Target, ribonuclease VapC from Chloroflexota (possibly one domain of the protein): MRYLLDTNICIYCINRRYPQLFDRVLLEHREFGVSISAISKAEMYAGSHRRRVPARYRQEQDEFLSYFPSLPFDDAAADIYGQIHARLRDRGQLMGVADMQIAAIAMANDLTVVTHDLRGFTRLSDLPIEDWTVA

Starting design, a 70-residue minibinder: QDVLVELFNKYYRKAKETGDVKKAASELAYEMKENGASSDDVAFYLRLFLFYLRRDFNNDDDDFSYDDVL

The site is largely helical. Target F22, L26, F64 and Y67 form a hydrophobic patch, bordered by the charged R16, D23, R30, E60 and E63. The starting binder covers it with helices 1 and 3, while its C-terminal tail runs past target N15 and Y57 toward I11. All structures and changes in binding described here are computed, not measured.

## Candidate 1

In modelled complexes, the R47->N/F51->L/Y52->F variant binds more favorably than the starting design. All three swaps lie in helix 3. Binder Y52 hydrogen-bonds to the target C13 backbone; F52 gives up that bond, stays against target R16 and F22, and adds I14 and F64. The smaller L51 keeps target E60, E63 and F64 but leaves Y67, which N47 still touches. A nonpolar ring may suit the hydrophobic surroundings of position 52, although no swap is tested alone. This candidate becomes the current lead.

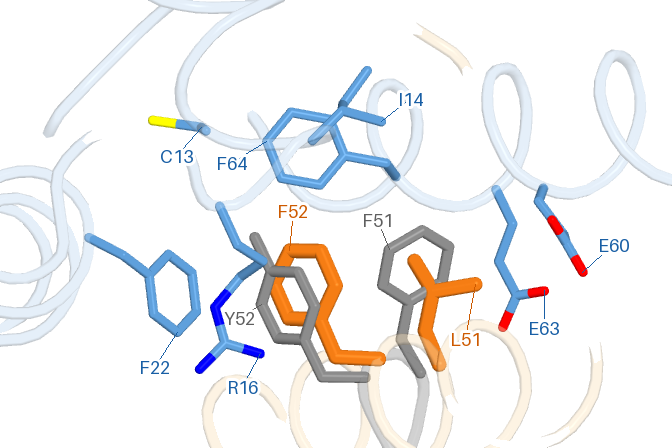
Y52->F and F51->L, with old side chains in gray, new ones in orange and target residues, including C13, I14, F22 and F64, in blue. Here and below, any dashes link polar atoms that lie close in one sampled model; the text follows the consensus of the predictions, so the two can differ.

## Candidate 2

With D2->E/V5->T/F52->W included, the binder is predicted to fall far short of the current lead. No reliable pose emerges. In the lead, binder D2 pairs with target R30, and V5 rests against target D23, L26 and L27. Threonine brings a hydroxyl to that partly nonpolar contact, and tryptophan may be too large for the space F52 fills.

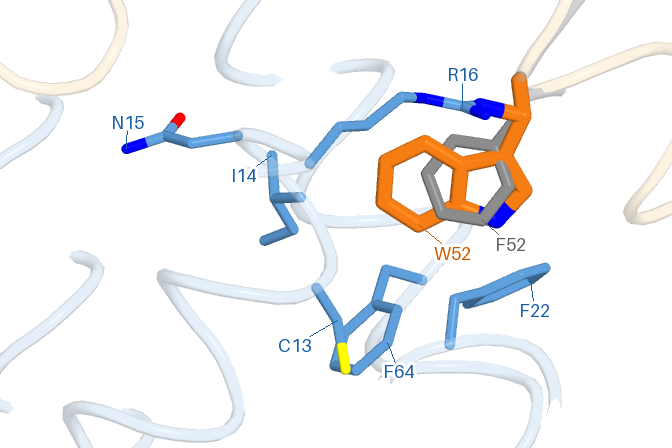
F52->W near target I14, R16, F22 and F64.

## Candidate 3

F8->Y/L48->M/R55->M is expected to strengthen the complex. Binder Y8 keeps the ring contact with target F22 and L26. The longer, flexible M48 retains target F22, F64 and Y67 and also reaches F68. M55 loses the arginine's salt bridge to target E60 and hydrogen bond to the I14 backbone, yet still lies against both residues. Binder D56 gains a salt bridge to target R16. Fuller hydrophobic packing and this new pair plausibly outweigh the lost polar bonds. All three swaps are carried into the current lead.

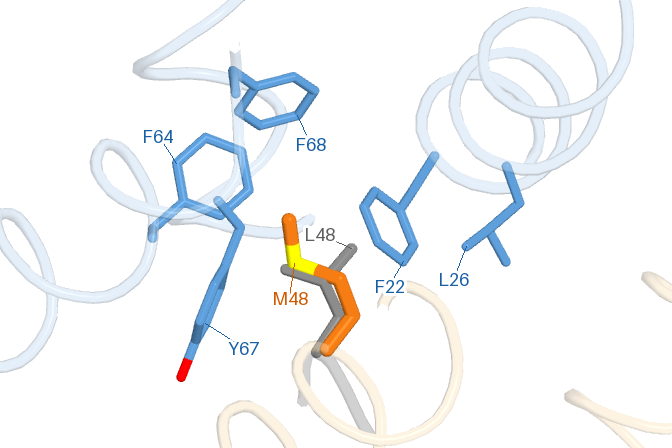
L48->M among target F22, L26, F64, Y67 and F68.

## Candidate 4

S26->K/D41->T/D62->V leaves predicted binding about where it is. Binder positions 26, in helix 2, and 62, in the tail, make no lasting target contact before or after, and T41 touches target R30 as D41 does. Small losses elsewhere, including the bond from binder Y66 to target E60, carry no evident net cost. The lead is retained.

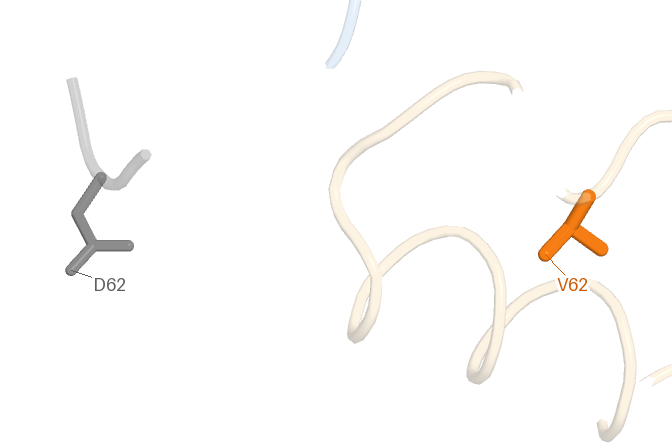
D62->V, with the old binder laid onto the new pose and no target residue close enough to draw.

## Candidate 5

For F64->L/S65->M/D67->N, computed affinity is roughly level with the current lead. Binder F64 lies across target V53, P54 and Y57, whereas L64 only grazes Y57. N67 loses the aspartate's bonds to target N15 and R17, M65 finds no steady partner, and binder Y66 loses part of its network. The contacts do not explain why so much loss costs so little. These swaps are not kept.

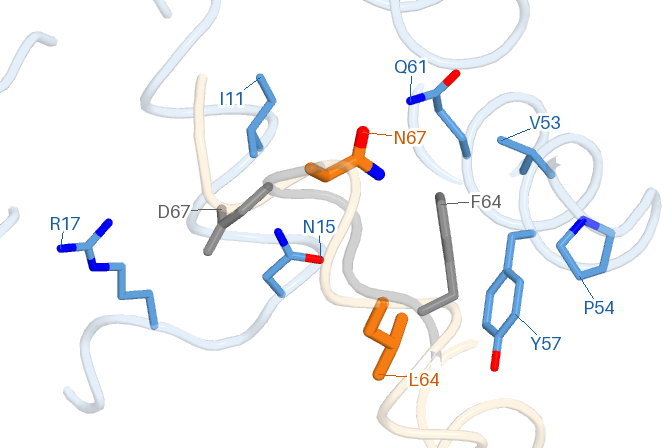
F64->L and D67->N near target N15, R17, V53, P54 and Y57.

## Candidate 6

Consider Y8->A/N47->D/R54->N: predicted affinity is far lower than that of the current lead. The variant cannot be placed with confidence. Alanine removes the ring covering target F22 and L26, N54 gives up the charge that pairs with target E63, and D47 adds an acid beside target Y67. Any of these could contribute.

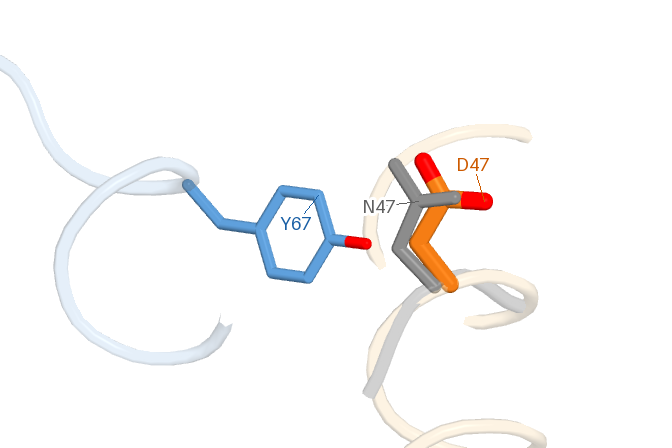
N47->D beside target Y67, with the variant laid onto the earlier design's pose.

## Candidate 7

In the model, D41->P/F44->Y/F64->H binds far less favorably than the current lead. Its pose is uncertain. Proline may disturb helix 3 near target R30, and the Y44 hydroxyl may fit poorly where binder F44 meets target L26, H29, Y67 and F68. H64 puts a more polar ring in the tail, though candidate 5 suggests some tolerance there.

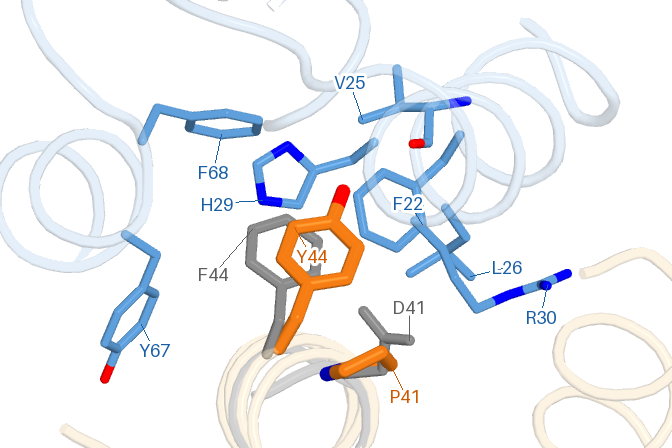
F44->Y and D41->P near target L26, H29, R30, Y67 and F68, with the variant laid onto the earlier design's pose.

## Candidate 8

A binder carrying Y8->K/Y66->R/D67->E is expected to trail the current lead by a wide margin. K8 forms a salt bridge with target D23 but abandons F22 and L26, and nearby binder V5 loses target L26 and L27. In the tail, R66 pairs with target E60, but lacks the tyrosine's contacts with I14 and N15 and approaches the like-charged R56. E67 loses target N15 and R17. The new salt bridges appear to be poor compensation for the aromatic packing.

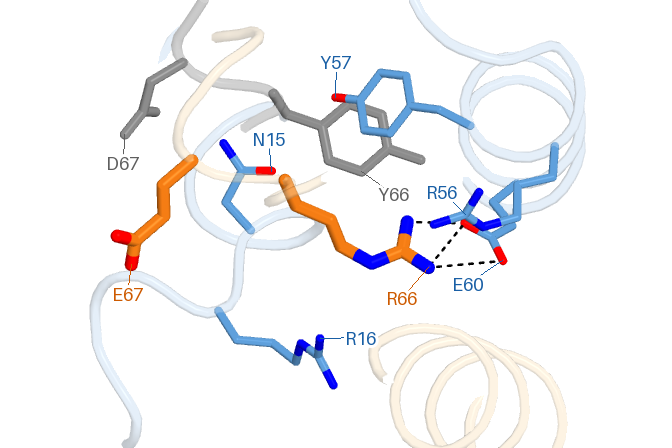
Y66->R and D67->E near target N15, R56, Y57 and E60, with the old binder laid onto the new pose.

## Candidate 9

M48->V/F52->E/F64->I is predicted to weaken the complex greatly. The binder adopts a different pose: V48 now meets target N15 and Y57, E52 bonds to target N15 and R17, and I64 has no steady contact. Both helix 3 positions have left target F22 and F64, probably because a short side chain and an acid cover that patch poorly.

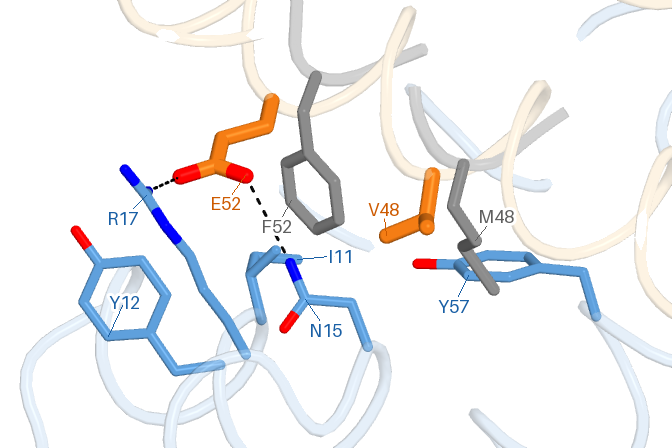
F52->E and M48->V near target N15, R17 and Y57, with the old binder laid onto the new pose.

## Candidate 10

The modelled effect of N58->G/F64->I/L70->Q on binding is negligible. G58 replaces the asparagine's contact with target R56 by a backbone hydrogen bond. I64 keeps only target P54, Q70 loses the leucine's hold on target I11 and E43, and binder Y66 again sheds hydrogen bonds. The tail thus seems forgiving, and I64 is unlikely to explain candidate 9 by itself. The lead is unchanged.

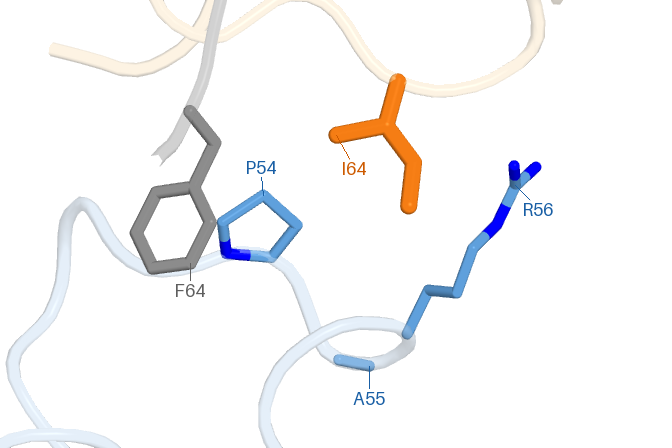
F64->I near target P54, A55 and R56, with the old binder laid onto the new pose.

## Candidate 11

For Y45->W/F52->E/S65->G, predicted affinity drops far below that of the current lead. No dependable pose is found. Binder Y45 hydrogen-bonds to target R30 and the L26 backbone, and tryptophan is both larger and without the hydroxyl. E52 again substitutes a charge for the ring facing target I14, F22 and F64. Binder S65 only brushes target N15, so its loss probably matters less.

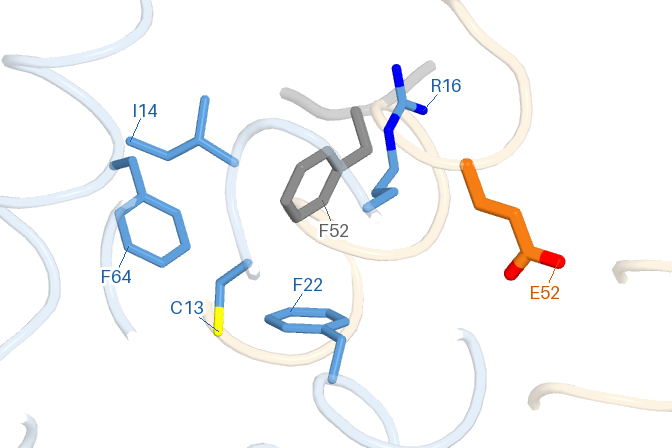
F52->E near target I14, R16, F22 and F64, with the variant laid onto the earlier design's pose.

## Candidate 12

Consider L4->A/Y8->F/L70->F, which lowers computed affinity relative to the current lead. A4 still touches target R30, F8 still covers target F22 and L26, and F70 keeps target I11 while exchanging E43 for M44. Binder D41 gains a salt bridge to target R30, but binder Y45 loses its hydrogen bond there, and binder F52 loses target I14. These indirect shifts may account for the decline.

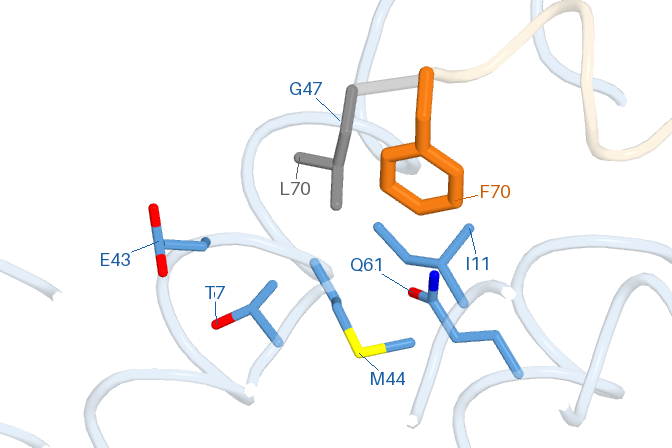
L70->F near target I11, E43 and M44.

## Candidate 13

In simulated complexes, V5->M/F64->L/L70->E binds much less favorably than the current lead. M5 gains target F22 and leaves L27, while binder Y8 and Y45 lose their respective contacts with the target L26 side chain and backbone. L64 holds only target P54. E70 loses target I11 and just grazes the acidic E43, and binder V69 leaves target G47. Since L64 is tolerated in candidate 5, crowding by M5 or the charge of E70 is the likelier cause.

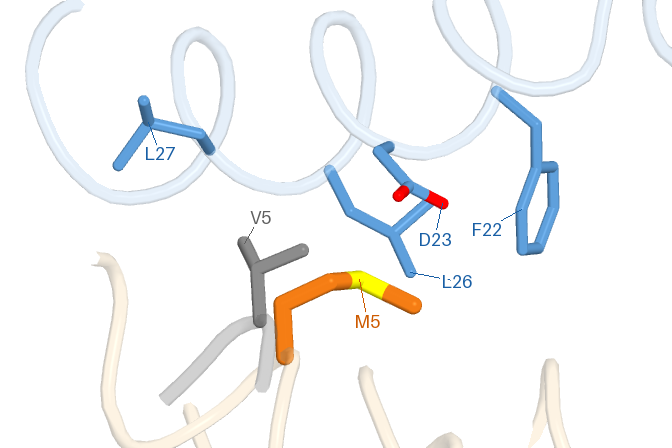
V5->M beside target F22, D23, L26 and L27.

## Candidate 14

With R54->Q/M55->D/F64->Y, the binder is predicted to do far worse than the current lead. Its placement is unresolved. Q54 forfeits the salt bridge to target E63, and D55 would put an acid against target I14 and E60, where methionine and arginine both offer long aliphatic stretches. Charge repulsion is a plausible cause, while the effect of Y64 in the tail is unclear.

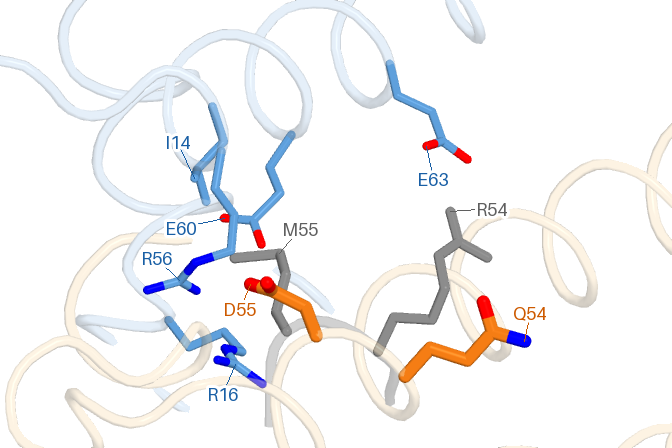
M55->D and R54->Q near target I14, E60 and E63, with the variant laid onto the earlier design's pose.

## Candidate 15

F52->W/M55->R/L70->M is expected to weaken the complex severely. The model yields no trustworthy pose. R55 restores a residue that earlier designs accommodate, and M70 is a mild change at the tail's tip. Suspicion therefore falls on the bulk of W52 among target I14, R16, F22 and F64, as in candidate 2.

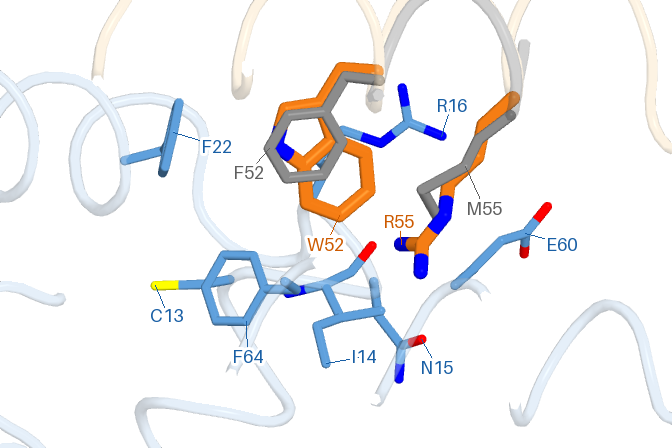
F52->W and M55->R near target I14, R16, F22, E60 and F64, with the variant laid onto the earlier design's pose.

## Candidate 16

D2->N/L51->T/D56->L sharply reduces predicted binding. No pose is well supported. The swaps remove the acids that pair with target R30 and R16, and T51 offers less nonpolar surface to target F64 and a weaker helix propensity than leucine. Any relief of repulsion between binder D2 and target E31 seems insufficient.

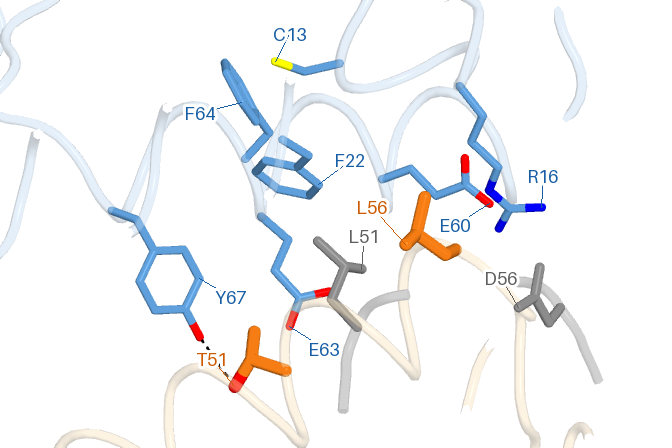
L51->T and D56->L near target R16, E60, E63 and F64.

## Candidate 17

For F44->M/R54->K/N58->L, modelled affinity is far below that of the current lead. The pose is again in doubt. M44 removes the ring that meets target L26, H29, Y67 and F68. K54 keeps its charge but may reach target E63 less well, and L58 places a nonpolar group by target R56. Their contributions cannot be separated.

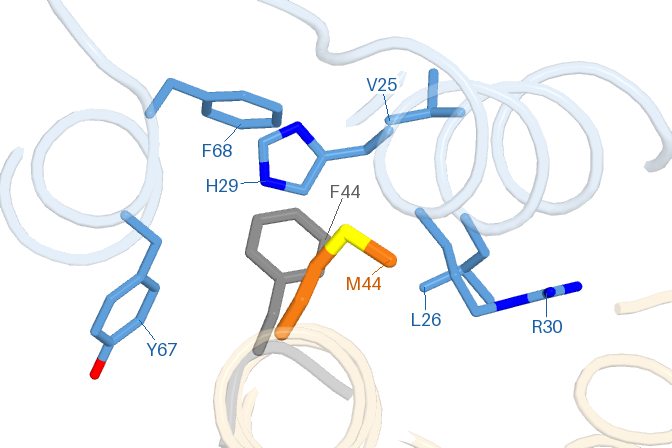
F44->M near target L26, H29, Y67 and F68, with the variant laid onto the earlier design's pose.

## Final design and target preferences

The best design is candidate 3, which carries F8->Y/R47->N/L48->M/F51->L/Y52->F/R55->M. It has a confidently modelled interface and is predicted to bind far better than the starting design.

Final sequence: QDVLVELYNKYYRKAKETGDVKKAASELAYEMKENGASSDDVAFYLNMFLLFLRMDFNNDDDDFSYDDVL

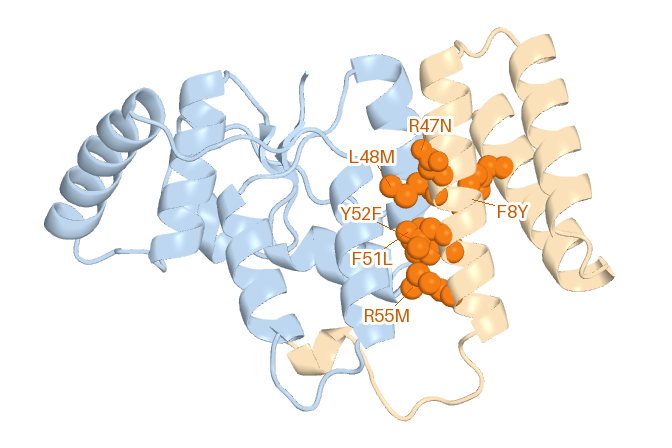
The final complex, with the target in pale blue, the binder in pale orange and side chains that differ from the start as orange spheres.

The predictions favor closely fitted, mostly nonpolar coverage of target I14, F22, L26, F64, Y67 and F68. On the binder, this means a ring at position 8, phenylalanine at 44 and 52, and aliphatic side chains such as V5, M48, L51 and M55. Around this core, the favored design pairs binder D2 and Y45 with target R30, binder R54 with target E63, and binder D56 with target R16. Binder positions 26 and 62 and much of the tail appear tolerant, although Y66 is replaced only in a candidate predicted to be far weaker.

Because the swaps come in groups, assignments to single positions are inferences. With that limit, the predictions argue against tryptophan at binder position 52, acids at 52 or 55, loss of the ring at 8 or 44, replacement of R54, and trading hydrophobic coverage for extra salt bridges.